Interviewer: What surface does this nanobody cover on the bacterial immunity protein Imm1?

Designer: Mostly strands and neighbouring loops, mixing aromatic, aliphatic and polar side chains. All structures and outcomes here come from computation, not experiment.

Interviewer: The target is: MDRYQEIWVEGPNDQSLCALINGEVGWLMYLRHKGDTGFSSRNPDYVGAADAEIDYMLNNGQQDWYPASWALPLTLVNQALDYFRSTGTVPPFITWHDDSGD

The starting binder, numbered sequentially, is: QVQLQESGGGLVQAGGSLRLSCAASGNIFIVYTMGWYRQAPGKEREFVAAISINGRTRYADSVKGRFTISRDNAKNTVYLQMNSLKPEDTAVYYCASGVTRYWGQGTQVTVSS

This is the structural model for those sequences.
């Protein structure tokens, strides 16, 4: 089983959901359309070090790092992917940050 | 709409230096790992360097010790300081945001021997 995954799911109206997975955790990004600054997930239940980071390997070979407090349990990531596959709408049970900077 | 704008390219002699800049719009700068890539004629676009929002860096082996990526959060700008340039570094250099794969238009770097 691959430790790193980059998963994209396309919706019927140009929306998309991306998951970056590292083992038992992942980070979600939701885009309303192409070019969107979008939304990304946060973990309100996070209890680790404030400055901890988790790496992700993208399909193009790029390594990215994001705060560990943004990563969700893999089970929740999979539930969000399944929800989006079936509905084409933003999973409502995820805590989203509006990446446009408000 | 996300936009990335590279600048600072040019013609330089081997052994010289250049500093590239990338200004990001749409506040993606404070969320995504930012990176530099390059593409020489007839080759695939390749990774050069990346910097996380917390300042963690990674470099391709071919540029380690010669290139330094840095960020200025106040200006939403990422820099690539390129020292000890070689003709093999000749390419169009692109700034990119991580997973969203937004790309700039590129800036040409030409290193003469």
């Amino acid at each position: 089983m691959d430790r790193y995954q980059e998963i994209w799911v396309e919706g019927p109206n140009d929306q998309s959901l991306c998951a970056l997975i590292n083992g038992e955790v992942g980070w979600l990004m939701y885009l309303r359309h192409k070019g969107d600054t979008g939304f990304s997930s946060r973990n309100p239940d996070y209890v680790g070090a404030a400055d901890a980071e988790i790496d992700y390997m993208l399909n193009n070979g790029q390594q990215d790092w994001y705060p560990a407090s943004w990563a969700l349990p893999l089970t929740l990531v999979n539930q969000a992917l399944d929800y989006f596959r079936s509905t084409g709408t933003v999973p409502p049970f995820i805590t989203w940050h509006d990446d446009s900077g408000d | 709409q996300v936009q990335l704008q590279e600048s600072g390219g040019g013609l330089v002699q081997a052994g010289g230096s250049l500093r590239l800049s990338c200004a990001a719009s749409g506040n993606i700068f404070i969320v995504y790992t930012m990176g530099w890539y390059r593409q020489a004629p007839g080759k695939e676009r390749e990774f050069v360097a990346a910097i996380s929002i917390n300042g963690r860096t990674r470099y391709a082996d071919s540029v380690k010790g010669r290139f330094t990526i840095s960020r200025d959060n106040a200006k939403n700008t990422v820099y690539l300081q390129m020292n000890s340039l070689k003709p093999e570094d000749t390419a169009v250099y692109y700034c990119a945001s991580g997973v969203t794969r937004y790309w700039g238009q590129g800036t040409q770097v030409t290193v003469s021997s």

Mutated residues are always the binder's, and their partners the target's. The first trial combines p.Thr33Ile, p.Asn54His and p.Val99Ile. Thr33 hydrogen-bonds to Trp65's backbone, Asn54 bonds to Glu53, and Val99 touches Leu20, Met29 and Leu58. How would you characterise the outcome?

Designer: Predicted binding is greatly impaired. No reliable pose emerges, so contacts cannot explain why. The starting design remains the parent.

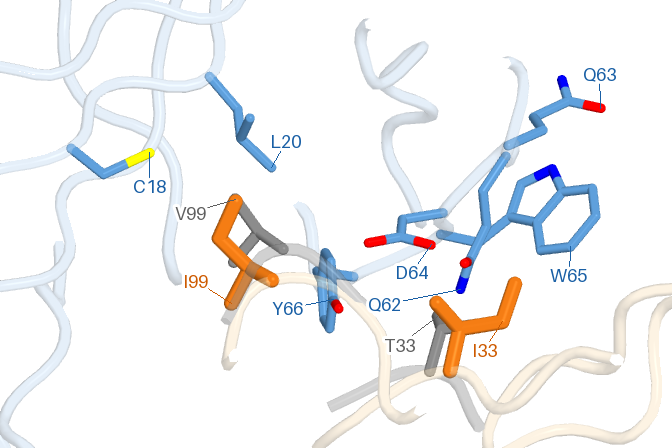
Mutations p.Val99Ile and p.Thr33Ile near target Leu20 and Trp65, with old side chains gray, new ones orange and target residues blue. The close-ups each come from a single predicted structure, whose polar contacts are dashed; some don't hold up in repeat predictions, and the text doesn't count them.

Interviewer: In CDR1, Tyr32 touches Trp27, Met29 and Tyr66 and bonds to Asp99; in CDR2, Asn54 bonds to Glu53. Are p.Tyr32His and p.Asn54Phe expected to increase affinity?

Designer: Yes, an increase is expected, and both enter the parent. His32 keeps only Met29, while Phe54 lies against Asp51, Glu53 and Pro67. An aromatic ring against proline may help, though neither mutation is isolated.

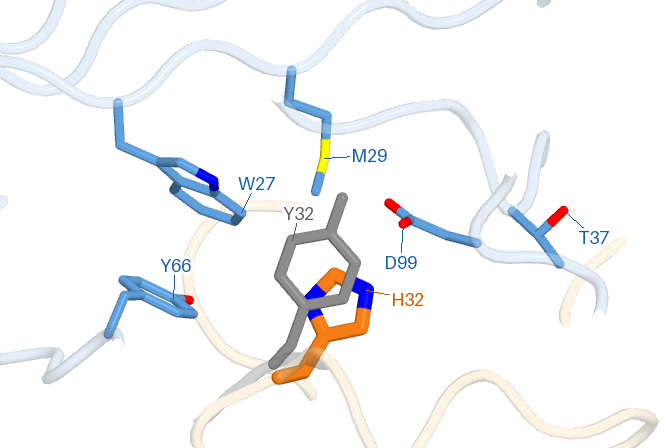
Mutation p.Tyr32His near target Trp27, Met29 and Tyr66.

Interviewer: Ile30 touches Asp102, and Arg56 salt-bridges Glu53 and rests on Trp65. Your verdict on p.Ile30His with p.Arg56Phe?

Designer: Very unfavourable; predicted binding drops sharply. His30 has no stable partner, and Phe56 merely touches Glu53. Losing a polar partner for that carboxylate probably contributes.

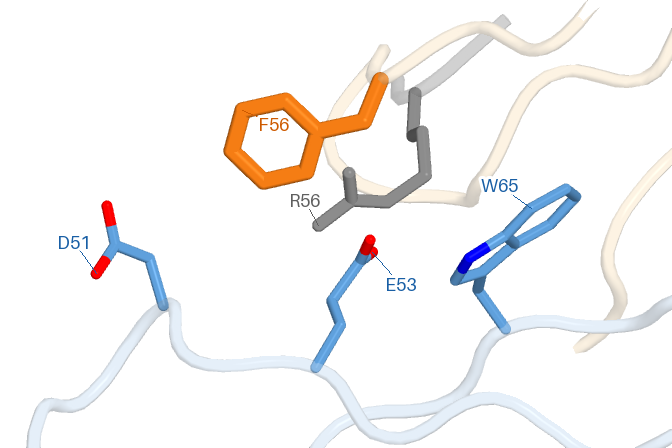
Mutation p.Arg56Phe near target Glu53 and Trp65.

Interviewer: Ile53 sits against Pro67 and Trp70, and Thr100 in CDR3 against Met29. Do p.Ile53Trp and p.Thr100Asn push affinity up or down?

Designer: Far down, in the prediction. Trp53 only grazes Glu53, and Asn100 makes no lasting contact. Tryptophan may be too large for the patch isoleucine fits.

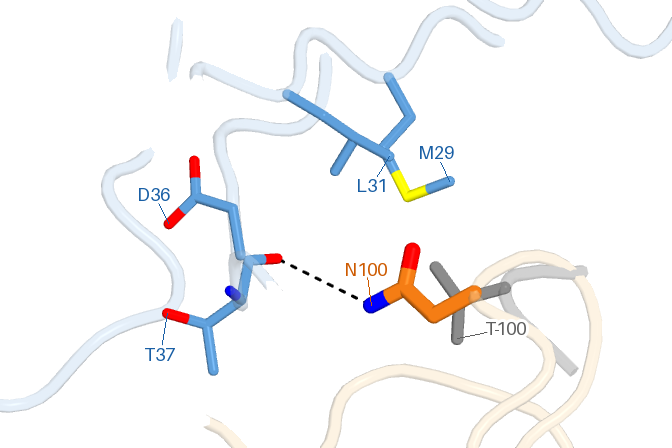
Mutation p.Thr100Asn near target Met29 and Leu31.

Interviewer: Val31 touches Trp70 and Asp99, and Val99 touches Leu20, Trp27, Met29 and Leu58. Characterise p.Val31Ile with p.Val99Tyr.

Designer: Improved predicted binding; both carry forward. Ile31 adds Trp27. Tyr99 trades Leu20 and Leu58 for Trp8 and Cys18, and its backbone gains a bond to Tyr66. Both plausibly fill hydrophobic space better.

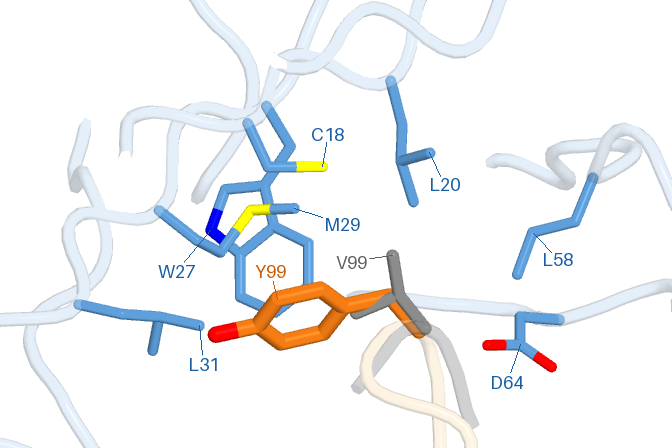
Mutation p.Val99Tyr near target Cys18, Trp27 and Met29.

Interviewer: Ile31 now touches Trp27, Trp70 and Asp99, Gly98's backbone bonds to Gln62, and Thr100 brushes Leu31. Should p.Ile31Thr, p.Gly98Leu and p.Thr100Leu increase affinity?

Designer: No; a decrease is expected. Leu98 reaches Leu58, Leu100 finds no steady partner, and Thr31 loses both tryptophans, perhaps being too small and polar.

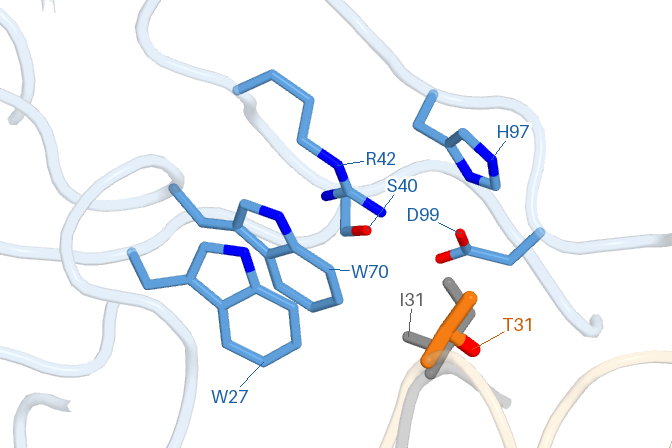
Mutation p.Ile31Thr near target Trp27, Trp70 and Asp99.

Interviewer: Arg58 in CDR2 bonds to Gln63 and lies against it and Trp65, while Thr100 skims Leu31. What verdict for p.Arg58Asn with p.Thr100Leu?

Designer: Strongly unfavourable for modelled binding. Leu100 settles against Leu31, but Asn58 retains only Trp65. The shorter side chain apparently cannot reach Gln63 in this pose.

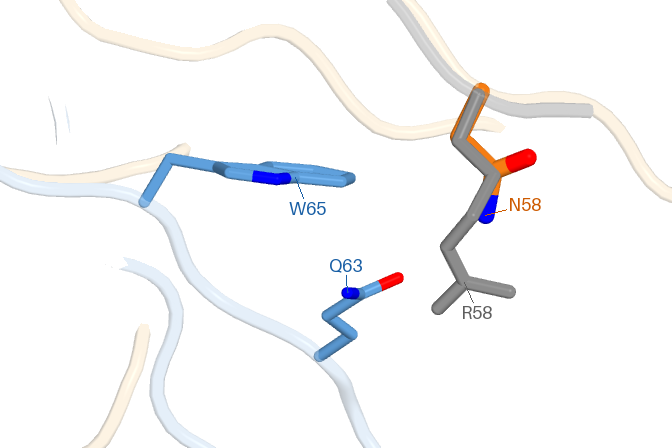
Mutation p.Arg58Asn near target Gln63 and Trp65.

Interviewer: Take p.Ile31Thr, p.Arg58Asn and p.Thr100Leu, at the positions meeting the tryptophan pair, Gln63 and Leu31 respectively. Up or down?

Designer: Steeply down, as computed. Thr31 keeps only Asp99, Asn58 hardly reaches Gln63, and Leu100 meets Leu31. Binder Val2 and Gly98 also lose backbone bonds, suggesting wider loosening.

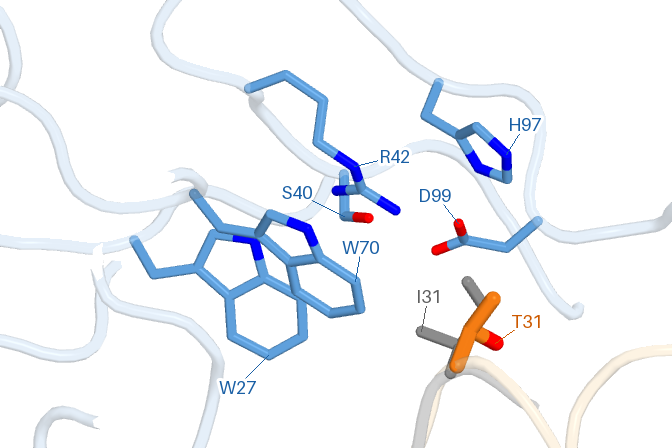
Mutation p.Ile31Thr beside target Trp27 and Trp70.

Interviewer: How would you characterise just p.Ile31Thr and p.Thr100Leu, with Ile31 starting against both tryptophans and Thr100 beside Leu31?

Designer: Severely impaired predicted binding. Leu100 touches Leu31, but Thr31 again loses the tryptophans, a likely cost. The milder decline when p.Gly98Leu accompanies this pair suggests that mutation compensates partly.

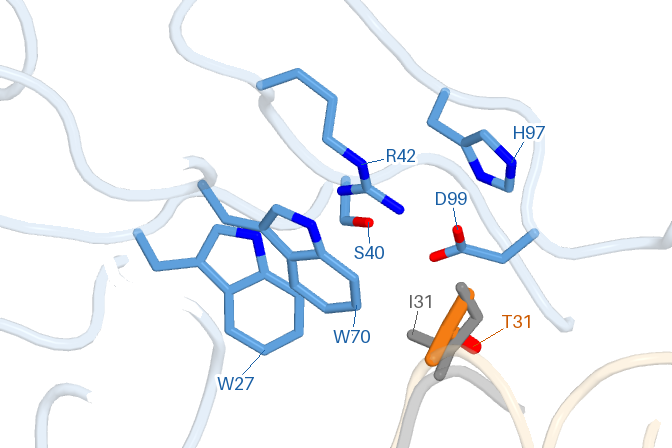
Mutation p.Ile31Thr with target Trp27, Trp70 and Asp99.

Interviewer: Asn27 bonds to Ser100's backbone, and Ser52 bonds to Glu53 and touches Trp65. Is an affinity gain expected from p.Asn27Gln with p.Ser52Phe?

Designer: No; a large decrease is expected, and the binder has no dependable placement. Phenylalanine might crowd Trp65, but that is conjecture.

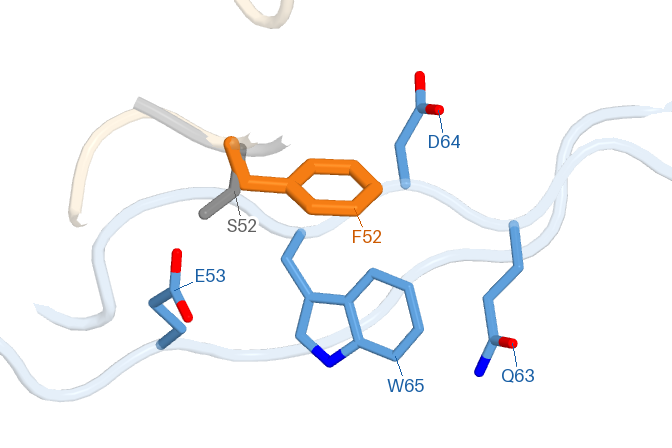
Mutation p.Ser52Phe near target Glu53 and Trp65.

Interviewer: Arg58 holds Gln63 and Trp65, and Thr100 lightly touches Leu31. Your verdict on p.Arg58Lys with p.Thr100His?

Designer: Unfavourable; predicted binding falls. Lys58 keeps the Gln63 bond and Trp65 contact, and His100 meets Thr37. Binder Asn27 loses Ser100 and binder Tyr99 loses Cys18, so the cost may lie elsewhere.

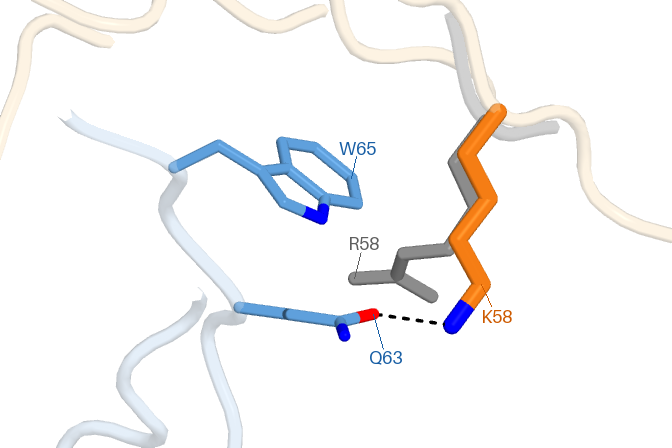
Mutation p.Arg58Lys near target Gln63 and Trp65.

Interviewer: Ile31 touches the tryptophans, Thr33 lies along Asp64 and Trp65, and Gly98 bonds to Gln62. Which way do p.Ile31Met, p.Thr33Tyr and p.Gly98Leu push affinity?

Designer: Far down, by prediction. The pose moves: Tyr33 spans Gln63 to Tyr66, Leu98 meets Trp27, Met29 and Leu58, and Met31 touches only Asp102. The added bulk may displace the binder, which loses its Val2 bond to target Gly35.

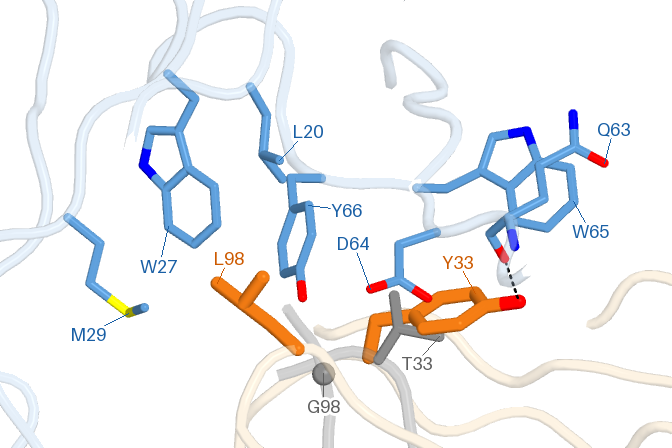
Mutations p.Thr33Tyr and p.Gly98Leu near target Met29, Gln63 and Trp65.

Interviewer: Ile30 grazes Trp70, while Ser52 contacts Glu53 and Trp65. Characterise p.Ile30Leu with p.Ser52Ile.

Designer: Greatly impaired predicted binding, with no trustworthy pose. Both larger replacements for Ser52 share this result, hinting at limited room, though neither comes alone.

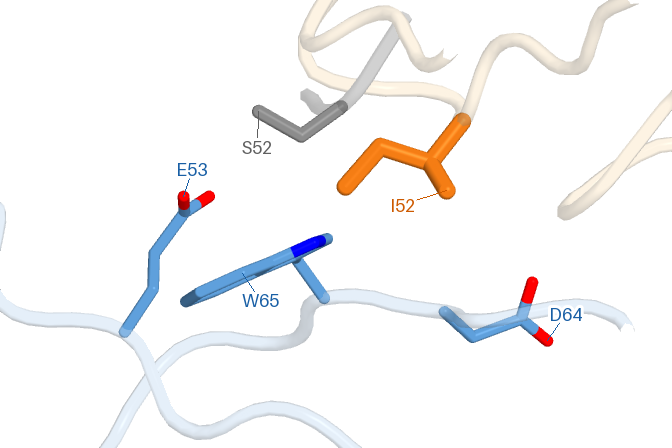
Mutation p.Ser52Ile near target Glu53 and Trp65.

Interviewer: Arg58 bonds to Gln63, Gly98 bonds to Gln62, and Thr100 brushes Leu31. Should p.Arg58Asn, p.Gly98Leu and p.Thr100Leu raise affinity?

Designer: Yes, an increase is expected, and all three join the parent. The pose shifts. Asn58 bonds to Gln63's backbone, while Leu100 pairs backbones with Gly35 and touches Thr37. Leu98 only skims Trp8, Leu58, Asn60 and Gln62, yet without it the other two fare far worse. It may favour a pose that suits them.

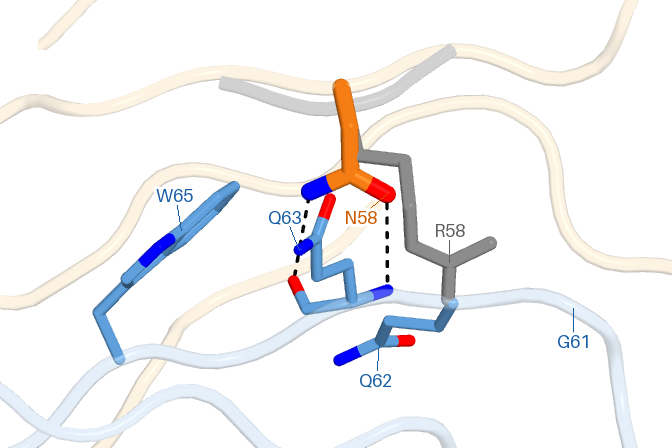
Mutation p.Arg58Asn near target Gln63 and Trp65, with the old binder laid onto the new pose.

Interviewer: Asn27 now grazes the target's tail, Asp99 to Asp102, and Asn58 bonds to Gln63's backbone. What verdict for p.Asn27Pro with p.Asn58Asp?

Designer: Very unfavourable for predicted binding. Pro27 touches Ser100 and Asp58 keeps the bond, but binder Phe47 loses Asn60 and Gly61. Negative charge may suit this acidic target poorly, or proline may distort CDR1.

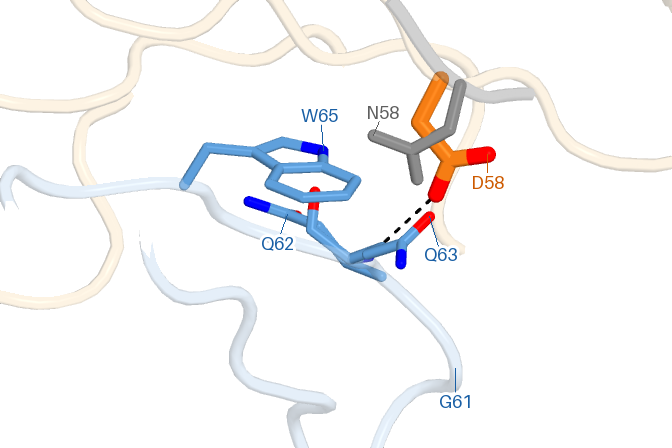
Mutation p.Asn58Asp near target Gly61 and Gln63.

Interviewer: Arg56 salt-bridges Glu53 and touches Trp65, and Leu98 skims Trp8 and Leu58. Do p.Arg56Asn and p.Leu98Phe push affinity up or down?

Designer: Neither direction, the prediction suggests, so the parent stays. Asn56 hydrogen-bonds to Glu53 and keeps Trp65; Phe98 lies against Glu6, Trp8 and Leu58. A neutral bond may suffice, or the added packing may offset the lost charge.

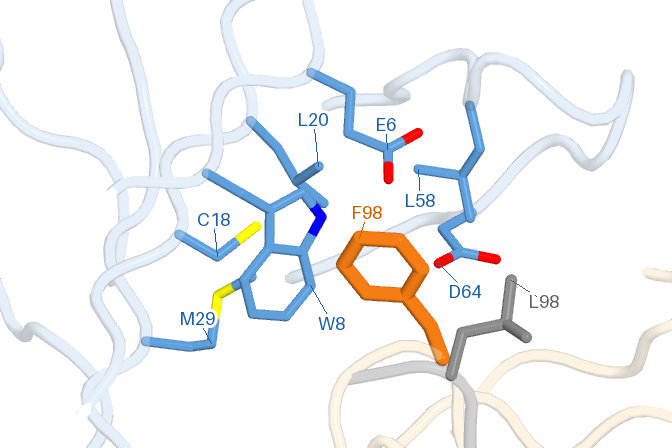
Mutation p.Leu98Phe near target Glu6, Trp8 and Leu58.

Interviewer: Which design is best overall?

Designer: The one carrying p.Val31Ile, p.Tyr32His, p.Asn54Phe, p.Arg58Asn, p.Gly98Leu, p.Val99Tyr and p.Thr100Leu. Its interface is confidently modelled, and its predicted binding far surpasses the start's.

Its sequence is: QVQLQESGGGLVQAGGSLRLSCAASGNIFIIHTMGWYRQAPGKEREFVAAISIFGRTNYADSVKGRFTISRDNAKNTVYLQMNSLKPEDTAVYYCASLYLRYWGQGTQVTVSS

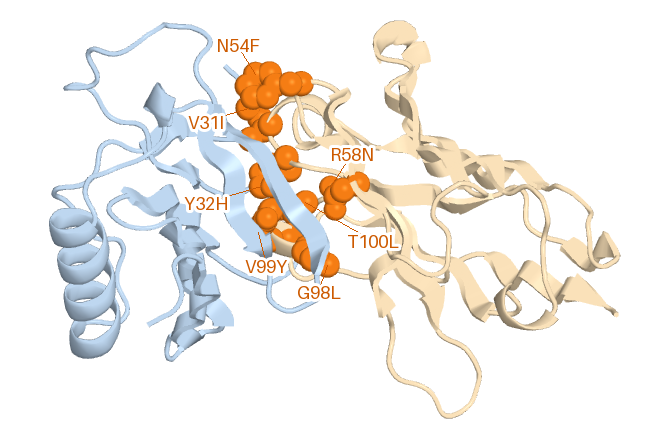
The final complex, with target pale blue, binder pale orange and side chains differing from the start as orange spheres.

Interviewer: What does this target want from a binder?

Designer: The predictions favour an aromatic at binder position 99, covering target Trp8, Cys18, Leu20, Met29 and Leu58, with leucine or perhaps phenylalanine at 98. They favour binder Ile53 and Phe54 against target Pro67, and a hydrogen-bond donor at 56 for target Glu53. Binder Val2 and Leu100 hold target Gly35's backbone, and binder Arg101 pairs with target Glu10.

On the binder, they favour keeping Ile31, Thr33 and a small residue at 52, and pairing Asn58 and Leu100 with Leu98. They disfavour threonine at 31, extra bulk at 33, 52 or 53, phenylalanine at 56 and aspartate at 58, although each warning comes from mutations made in combination.